Researcher: The target is a bacterial rhodanese domain-containing protein, with this sequence: MSNVRYFIEKDTKKAHQYFSDKLVFETDCSDVYADIKSGSHDFVLVDVRAREAFSKSHAITAINIPHGEITQARMQEFNTDTLFIVYCWGPGCNGASKAAQKLSAMGYLVKEMLGGIHYWEDFERYPVNRRVDEAQK

The starting binder is an antibody Fv, numbered sequentially along each chain: VH: EVQLVQSGAEVKKPGSSVKVSCKASGGTFSHYDYSWVRQAPGQGLEWMGVIFPEQGIANYAQKFQGRVTITADESTSTAYMELSSLRSEDTAVYYCARLIPSGLSIAYWGQGTLVTVSS VL: NFMLTQPHSVSESPGKTVTISCTRSSGEDAINIFQWYQQRPGSAPTTVIYENKKRPSGVPDRFSGSIDSSSNSASLTISGLKTEDEADYYCQSADFVERIMVFGGGTKLTVL

In silico complex, binder last:
């Protein structure tokens, strides 16, 4: 018995819908970085980790809105047609999914960036901003 | 309505220091980043540095490293730029600027502060 | 880091269209995000274009921005020129890794 074949969905319409939804609600680090680099990035990249984590290191162009701080009042400065691209630590953290749930409930467009900061910084080696203390300036 | 209101003009002697203030209104102060840009008479815009109040860090143009200090006071919603060891070539209009939330791009400019350095 | 090069001056007649160029010295790995500022004589600058193509509230739609990623360049286009458009125009970009901002030398627009 194949471990891979044992649990398959034979209704290909269900599979098609599932993967269509993934492409609508999720994006990856390479597409985000390519759009930033080319100047085609018409979105707001949001790091939903705590302030201390963001200050230590975060993806370039990202702003910090910890997912627990996403409220109507905090988001009111953004146009309702804004596309948010949210990320957290990586696959072991659902903070980005929690943020996307809140933002979509408020009527904002949103996608999750797969892999989070771990994939962005550690695997892809894409640029980050880092905290620089007074002695190193 | 976003406003950046800077302190008044100053006349300084060579070797002294100047500290220019920039009071920000319109939104939560620490949610934005602030930059300082100067313009000598008849010259272009020259970037001096930026402060990221939420992260508690500042970054400076290499030309001014060691002479400039940019700070922020969230309780008064005010950014500051201090330039020390003043020279005659530091005579300029000094602008504060509020950046857009997602980048190193200026959304709003202060009215400017003329600093004249003369003996 | 990099430099931004602008023409020293451009001129055009009222009602016509002018384009001001800004070329970044960095190669293909540069991040192509550009801003444009207008400065009238004796006044503080104001932002007319940010993030390549976006206009702040109150900036007329006759101001437009574009980029050419293959040449690392940006352009400010002003259509239907008016005499009040006579000003200095600065392009600006940033090094997002080093977190520095870089201004072009400015372009004086004369409306004849």
């Amino acid at each position: 018995m194949s471990n891979v074949r044992y649990f398959i969905e034979k209704d290909t319409k269900k599979a098609h819908q599932y993967f269509s939804d993934k492409l609508v609600f999720e994006t990856d680090c390479s597409d985000v970085y390519a759009d930033i680099k080319s100047g085609s990035h018409d979105f707001v990249l949001v790091d939903v980790r705590a302030r201390e984590a963001f200050s230590k290191s975060h993806a370039i162009t990202a702003i910090n809105i910890p997912h627990g701080e996403i409220t109507q009042a905090r988001m009111q400065e953004f146009n309702t047609d804004t596309l948010f691209i949210v990320y957290c630590w990586g696959p072991g953290c659902n903070g980005a999914s929690k943020a996307a749930q809140k933002l979509s409930a408020m009527g904002y467009l949103v996608k999750e960036m797969l892999g989070g900061i771990h994939y962005w910084e550690d695997f892809e080696r894409y640029p980050v901003n880092r905290r620089v203390d007074e002695a190193q300036k | 309505e976003v406003q950046l209101v800077q302190s008044g003009a100053e006349v300084k002697k060579p070797g002294s220091s100047v500290k220019v203030s920039c009071k920000a209104s319109g939104g939560t102060f620490s949610h934005y980043d602030y930059s300082w840009v100067r313009q000598a008479p008849g010259q272009g815009l020259e970037w001096m540095g930026v402060i990221f109040p939420e992260q508690g860090i500042a970054n400076y143009a290499q030309k001014f490293q060691g002479r400039v200090t940019i700070t922020a006071d969230e309780s008064t919603s005010t950014a500051y730029m201090e330039l020390s060891s003043l020279r005659s070539e530091d005579t300029a209009v000094y602008y504060c600027a509020r950046l857009i939330p997602s980048g190193l791009s200026i959304a709003y400019w202060g009215q400017g502060t003329l600093v004249t350095v003369s003996s | 880091n990099f430099m931004l090069t602008q023409p020293h001056s451009v001129s055009e007649s009222p009602g016509k269209t002018v384009t001001i160029s800004c070329t970044r010295s960095s190669g293909e790995d540069a991040i192509n995000i550009f801003q444009w500022y207008q400065q009238r004589p004796g006044s503080a600058p104001t932002t007319v274009i940010y993030e390549n193509k976006k206009r702040p509230s109150g900036v007329p739609d006759r101001f437009s921005g574009s980029i050419d990623s293959s040449s690392n360049s940006a352009s400010l286009t002003i259509s239907g020129l008016k005499t009040e458009d006579e000003a200095d125009y600065y392009c600006q970009s940033a090094d997002f890794v080093e977190r520095i901002m870089v201004f072009g030398g400015g372009t004086k627009l004369t409306v004849l």

Modeller: Every structure and outcome we discuss is a computed prediction rather than a measurement.

Researcher: Does VL D29E leave the binder binding better or worse than the starting design?

Modeller: Neither; predicted binding is about equal, so the start remains the current lead. In CDR-L1, the aspartate only grazes target K37. Glutamate carries the same charge a little farther, brushing target Y33, K37 and P127 without forming a firm contact.

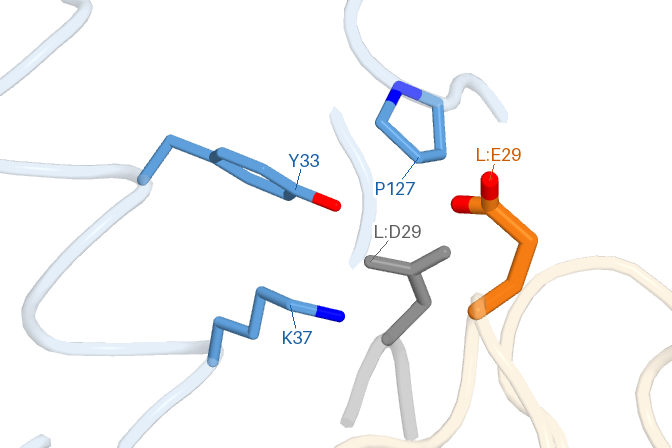
VL D29E is shown with the old side chain in gray, the new one in orange, and target Y33, K37 and P127 in blue. These views use one predicted model apiece and draw its polar contacts as dashes; the discussion ignores those that don't recur across predictions.

Researcher: True or false: VL F96Y binds less tightly than the current lead.

Modeller: False; it is predicted to bind more tightly and becomes the current lead. Either ring at this CDR-L3 position rests against target loop residues I60 and T61, while the backbone hydrogen-bonds to target N129. The added hydroxyl has no evident partner, and VL R99 loses a hydrogen bond to the target R130 backbone, so the contacts don't explain the gain.

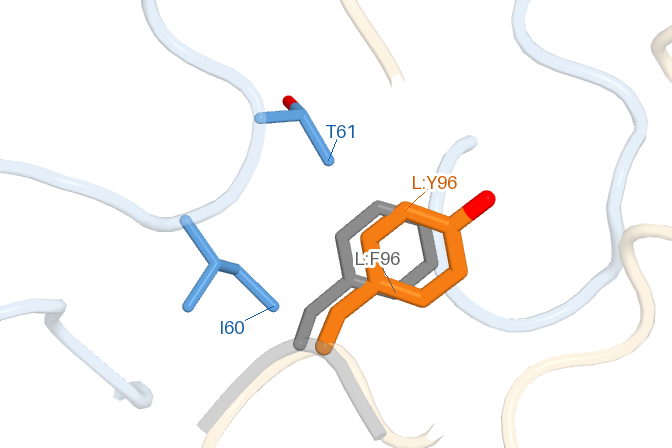
VL F96Y is shown beside target I60 and T61.

Researcher: Is VL I33Y expected to increase affinity?

Modeller: No; a decrease is expected, and isoleucine stays. This CDR-L1 residue lies against target H41, whereas the tyrosine variant cannot be placed reliably on the target. A plausible reading is that the space suits a compact, branched side chain better than a large ring.

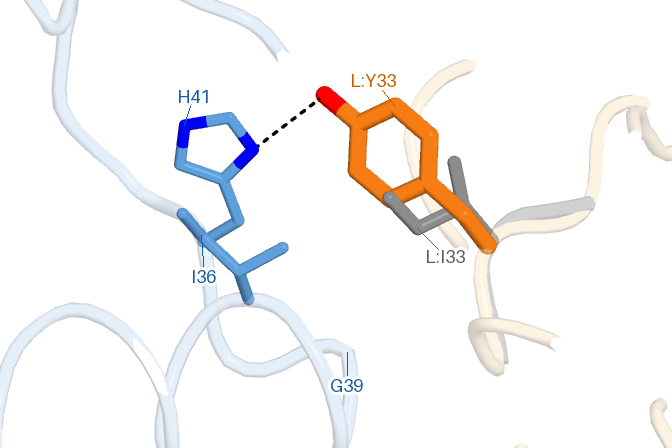
VL I33Y is shown with target I36, G39 and H41.

Researcher: Tell me whether the VH E54W variant binds the target better or worse than the current lead.

Modeller: Far worse in the prediction, so it is dropped. The glutamate in CDR-H2 forms a salt bridge with target R51. Tryptophan removes the charge and adds a bulky double ring, and no dependable binding arrangement emerges. Either change could be responsible, and this step alone cannot separate them.

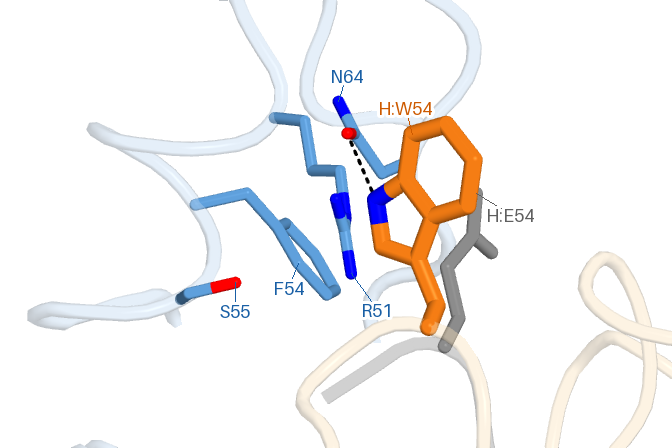
VH E54W is shown with target R51, F54, S55 and N64.

Researcher: True or false: VH H31Y + VH Q55F binds less tightly than the current lead.

Modeller: True, it is modelled as weaker, and neither mutation is kept. In CDR-H1, residue 31 trades contact with target R74 for target R51. In CDR-H2, the glutamine only skims target F54, S55, H58 and R131, while phenylalanine settles against target K56, R130 and R131.

The binder also shifts. VH S102 gains packing and a backbone hydrogen bond with target T61, but VL Y96 loses its packing there. The hydrogen bond from VH Y32 to target E77 goes, as does the salt bridge from VL K54 to target D42. These losses may outweigh the gains, though neither mutation can be blamed alone.

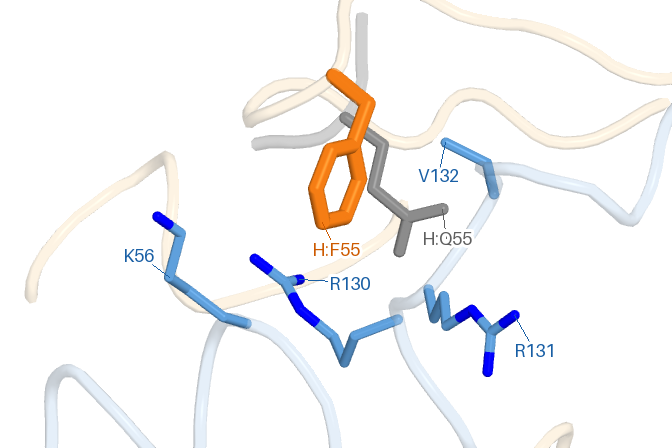
VH Q55F is shown with target K56, R130, R131 and V132, with the old binder laid onto the new pose.

Researcher: Is VH A58T + VL A30G expected to raise affinity?

Modeller: No; affinity is expected to fall, so both alanines stay. VH A58 has no consistent target contact, and VL A30 only brushes target K37. The variant's placement is uncertain. Glycine might loosen CDR-L1, or the branched threonine might disturb CDR-H2, but the contacts don't settle it.

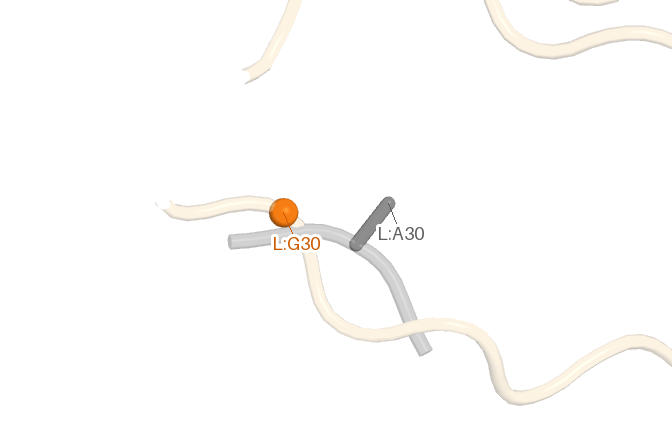
VL A30G is shown, with no target residue close enough to draw.

Researcher: Does VL Y96K bind better or worse than the current lead?

Modeller: Predicted binding is far worse, and tyrosine is retained. Its ring packs against target I60 and T61, with its backbone bonded to target N129. With lysine, there is no trustworthy model of the complex. Since phenylalanine and tyrosine both fit, I infer that this patch prefers a broad aromatic face to a flexible, charged chain.

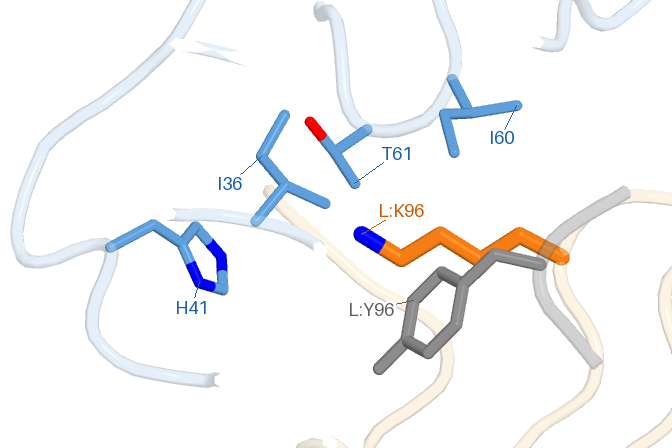
VL Y96K is laid onto the earlier design's pose, with target I36, H41, I60 and T61.

Researcher: True or false: VL R99L weakens binding.

Modeller: True, and the predicted loss is large, so arginine stays. From CDR-L3 it hydrogen-bonds to target H58 and lies along target N129, both strand residues. The leucine variant has no well-defined position on the target. Leucine is shorter and its side chain cannot hydrogen-bond, which suggests that reach and polarity matter here.

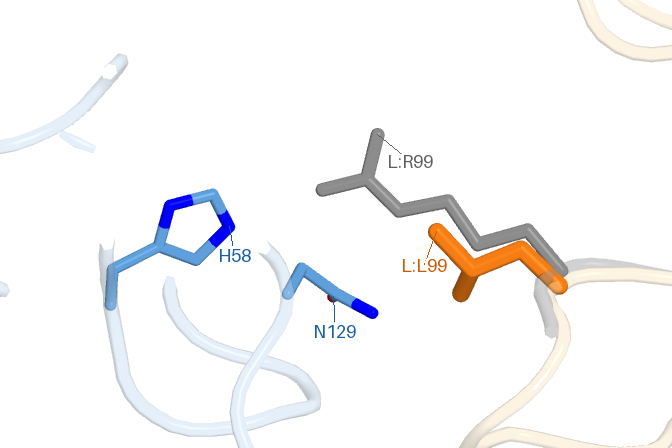
VL R99L is laid onto the earlier design's pose, with target H58 and N129.

Researcher: Should we expect higher affinity from VH A58K + VL I33M?

Modeller: No; a large decrease is expected, and the pair is rejected. Lysine adds charge where alanine has no regular target partner, and methionine replaces the branched isoleucine against target H41. The complex is too uncertain to read new contacts from. The result fits a preference for isoleucine at VL 33, but the lysine could equally be responsible.

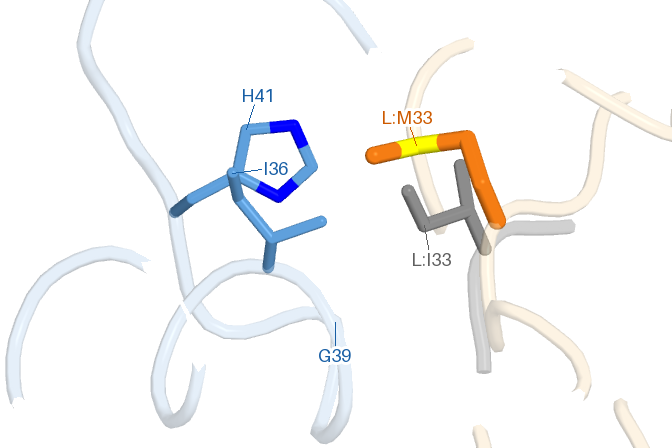
VL I33M is shown with target I36, G39 and H41.

Researcher: Tell me whether VH E54T leaves the Fv binding the target better or worse than the current lead.

Modeller: Better, by prediction, and it joins VL F96Y in the current lead. The salt bridge to target R51 gives way to threonine packing against target R51 and F54. Next door, VH Q55 gains packing with target S55 and a hydrogen bond to its backbone, although VL E28 loses a backbone hydrogen bond to target K37. The charge at VH 54 thus appears dispensable, making bulk the likelier problem with tryptophan.

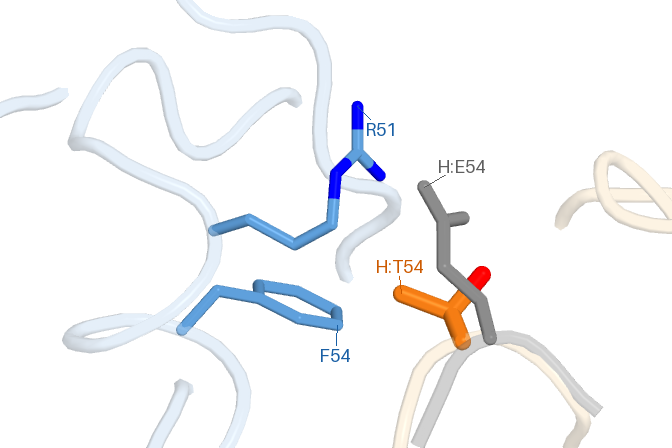
VH E54T is shown beside target R51 and F54.

Researcher: True or false: VH H31Y on its own binds less tightly than the current lead.

Modeller: True, computed binding is weaker, so histidine stays. Both rings lean on target R74, but with tyrosine, VH T54 loses its packing against target R51. The larger ring gains no new partner and may unsettle the neighbouring loop in this design.

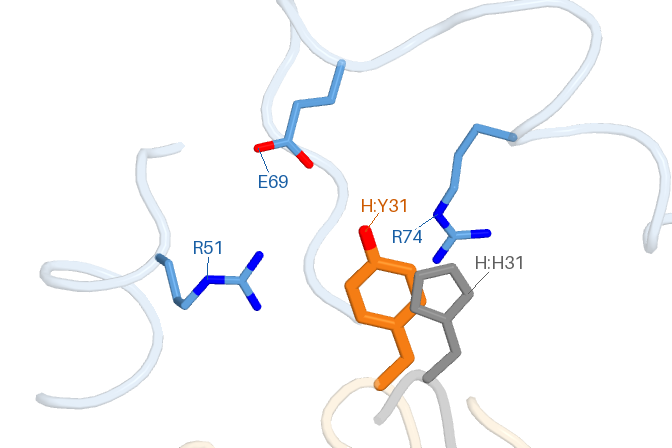
VH H31Y is shown with target R51, E69 and R74.

Researcher: Is VL N32D expected to increase affinity?

Modeller: No; a large drop is expected, and asparagine is kept. Both residues make the same backbone-to-backbone hydrogen bond from CDR-L1 to target K37, while elsewhere VH T54 loses its packing with target R51. That hardly explains so large an effect. Possibly a negative charge sits poorly near the backbone carbonyls at the end of this target helix, where an amide could donate a hydrogen bond.

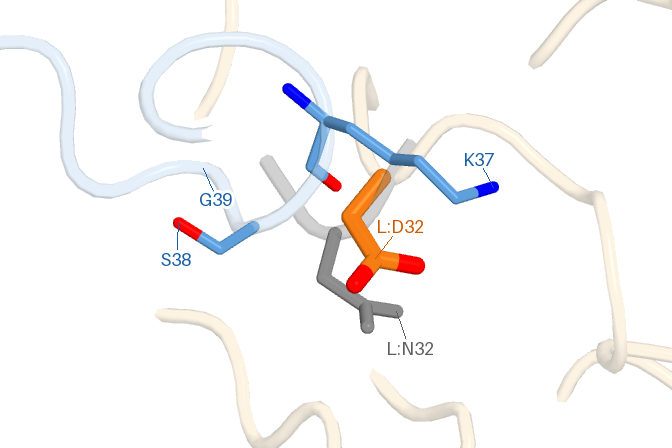
VL N32D is shown with target K37, S38 and G39.

Researcher: Does VL N32D + VL V97Y bind better or worse than the current lead?

Modeller: Worse, as modelled, so neither is carried forward. VL D32 keeps the backbone bond to target K37 and adds packing with target S38. In CDR-L3, tyrosine preserves valine's contact with target P127, but hydrogen-bonds to target Y33 in place of the backbone bond to target N129.

The binder moves as well. VH P101 gains a backbone hydrogen bond to target H58, and VH S102 gains packing and a backbone bond with target T61. Meanwhile VH H31 and T54 lose their packing with target R74 and R51 respectively, and VH Y32 loses its bond to target E77. The predicted penalty is smaller than for VL N32D alone, so the tyrosine may partly compensate.

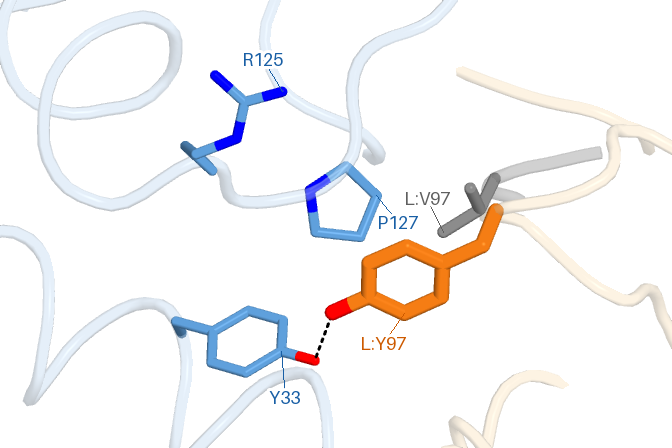
VL V97Y is shown with target Y33, R125 and P127, with the old binder laid onto the new pose.

Researcher: True or false: VL E28D binds less tightly than the current lead.

Modeller: False; predicted binding is roughly equal, and the current lead stands. Either acid at this CDR-L1 position only grazes target K37, so shortening the side chain probably has little to disturb.

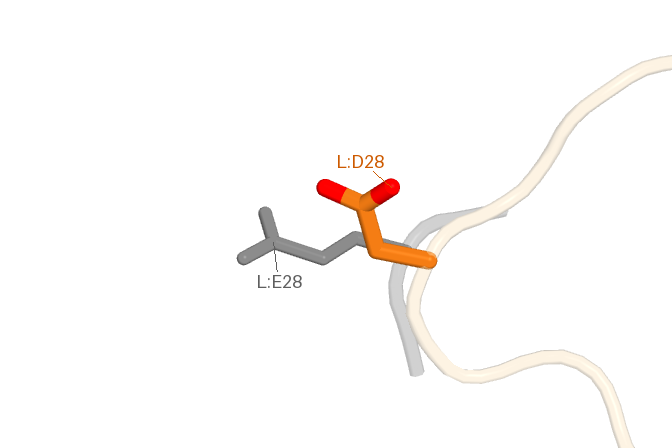
VL E28D is shown, with no target residue near enough to draw.

Researcher: Is VH Q55E expected to raise affinity?

Modeller: Yes, an increase is expected, and the mutation enters the current lead. Glutamine packs against target S55 and H58 and hydrogen-bonds to the S55 backbone. Glutamate instead lies against target F54, which VH T54 stops packing against, and VL N32 loses its backbone bond to target K37. These contacts don't account for the gain. A negative charge may suit the region around target K56, R130 and R131, though no salt bridge appears.

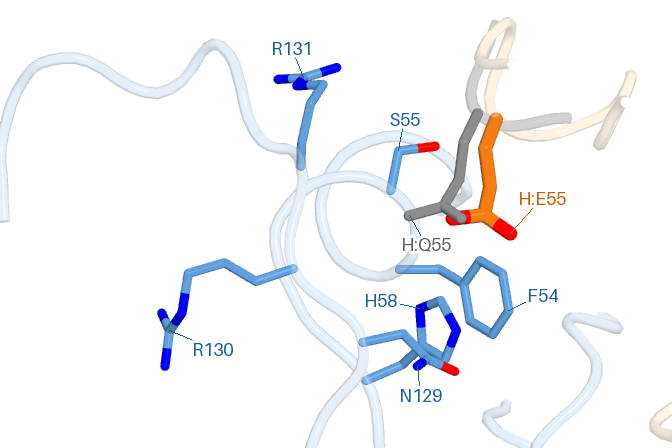
VH Q55E is shown with target F54, S55, H58, N129, R130 and R131.

Researcher: With VH E55 in place, does the VH H31Y variant bind better or worse than the current lead?

Modeller: Neither; modelled binding looks about equal, so histidine remains. Tyrosine again keeps the contact with target R74, and VH S102 picks up packing with target V44. The same mutation is unfavourable before VH Q55E, so its cost seems to depend on the surrounding sequence.

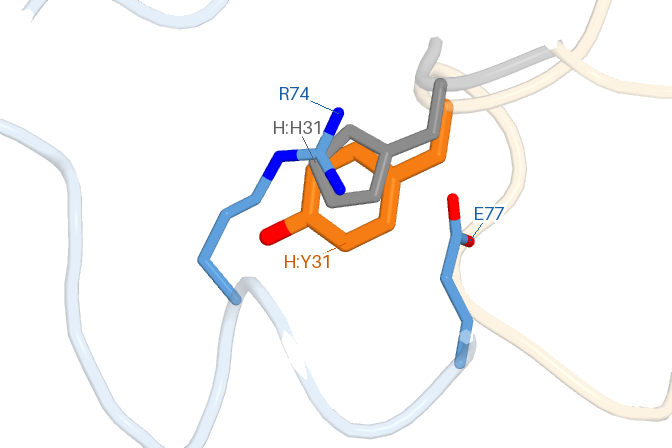
VH H31Y is shown with target R74 and E77.

Researcher: True or false: VH D33N + VL F34Y binds less tightly than the current lead.

Modeller: False; it is predicted to bind more tightly, and both mutations are kept. The positions lie in CDR-H1 and CDR-L1, and neither touches the target consistently before or after. Elsewhere, VL N32 regains its backbone bond to target K37 and also bonds to that residue's backbone through its side chain. VL E51 gains a hydrogen bond to target H41, while VH T54 loses its packing with target R51. The benefit is probably indirect, perhaps through loop positioning, and cannot be assigned to either mutation alone.

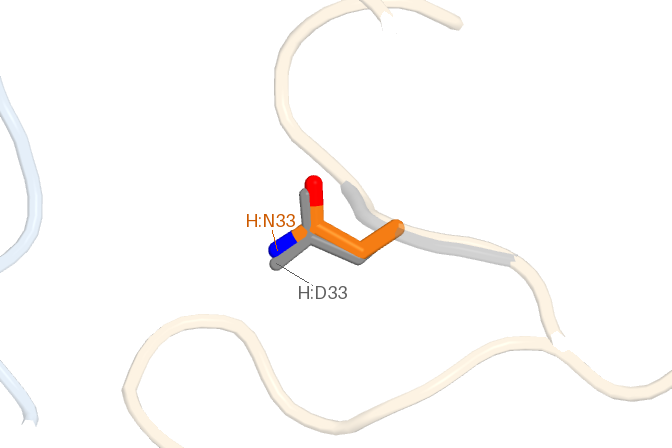
VH D33N is shown, with no target residue within drawing distance.

Researcher: Which design is best overall?

Modeller: The one carrying VH D33N + VH E54T + VH Q55E + VL F34Y + VL F96Y. It has a confidently modelled interface and is predicted to bind far better than the start. Its sequence is: VH: EVQLVQSGAEVKKPGSSVKVSCKASGGTFSHYNYSWVRQAPGQGLEWMGVIFPTEGIANYAQKFQGRVTITADESTSTAYMELSSLRSEDTAVYYCARLIPSGLSIAYWGQGTLVTVSS VL: NFMLTQPHSVSESPGKTVTISCTRSSGEDAINIYQWYQQRPGSAPTTVIYENKKRPSGVPDRFSGSIDSSSNSASLTISGLKTEDEADYYCQSADYVERIMVFGGGTKLTVL

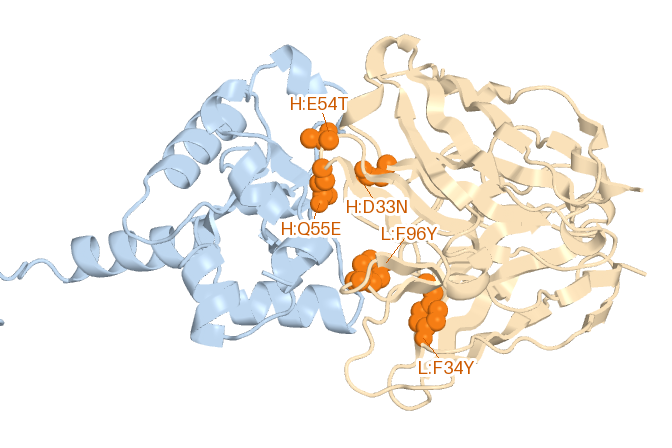
The final complex is shown with the target in pale blue, the binder in pale orange, and side chains that differ from the start as orange spheres.

Researcher: What does this target want from a binder?

Modeller: The predictions favor a light chain that grips the target's helix end and loop from I36 to D42. VL I31 packs against target I36 and K37, VL I33 meets target H41, and the neutral amide of VL N32 bonds to the target K37 backbone. From CDR-L2, VL E51, N52 and K54 supply polar partners for target H41, G39 and D42 respectively. In CDR-L3, the predictions favor an aromatic at VL 96, preferably tyrosine, against target I60 and T61, with VL V97 on target P127 and a long, polar arginine at VL 99 beside target N129.

On the heavy chain, they favor VH H31 and Y32 against target R74 and E77, a small threonine at VH 54, and glutamate at VH 55 beside target F54. VH N33 and VL Y34 are favored as a pair, despite lacking steady target contacts.

The predictions argue against large rings at VH 54 or VL 33, aspartate at VL 32, lysine at VL 96 and leucine at VL 99. Tyrosine at VH 31 is at best neutral, and swapping one acid for the other at VL 28 or 29 makes little predicted difference.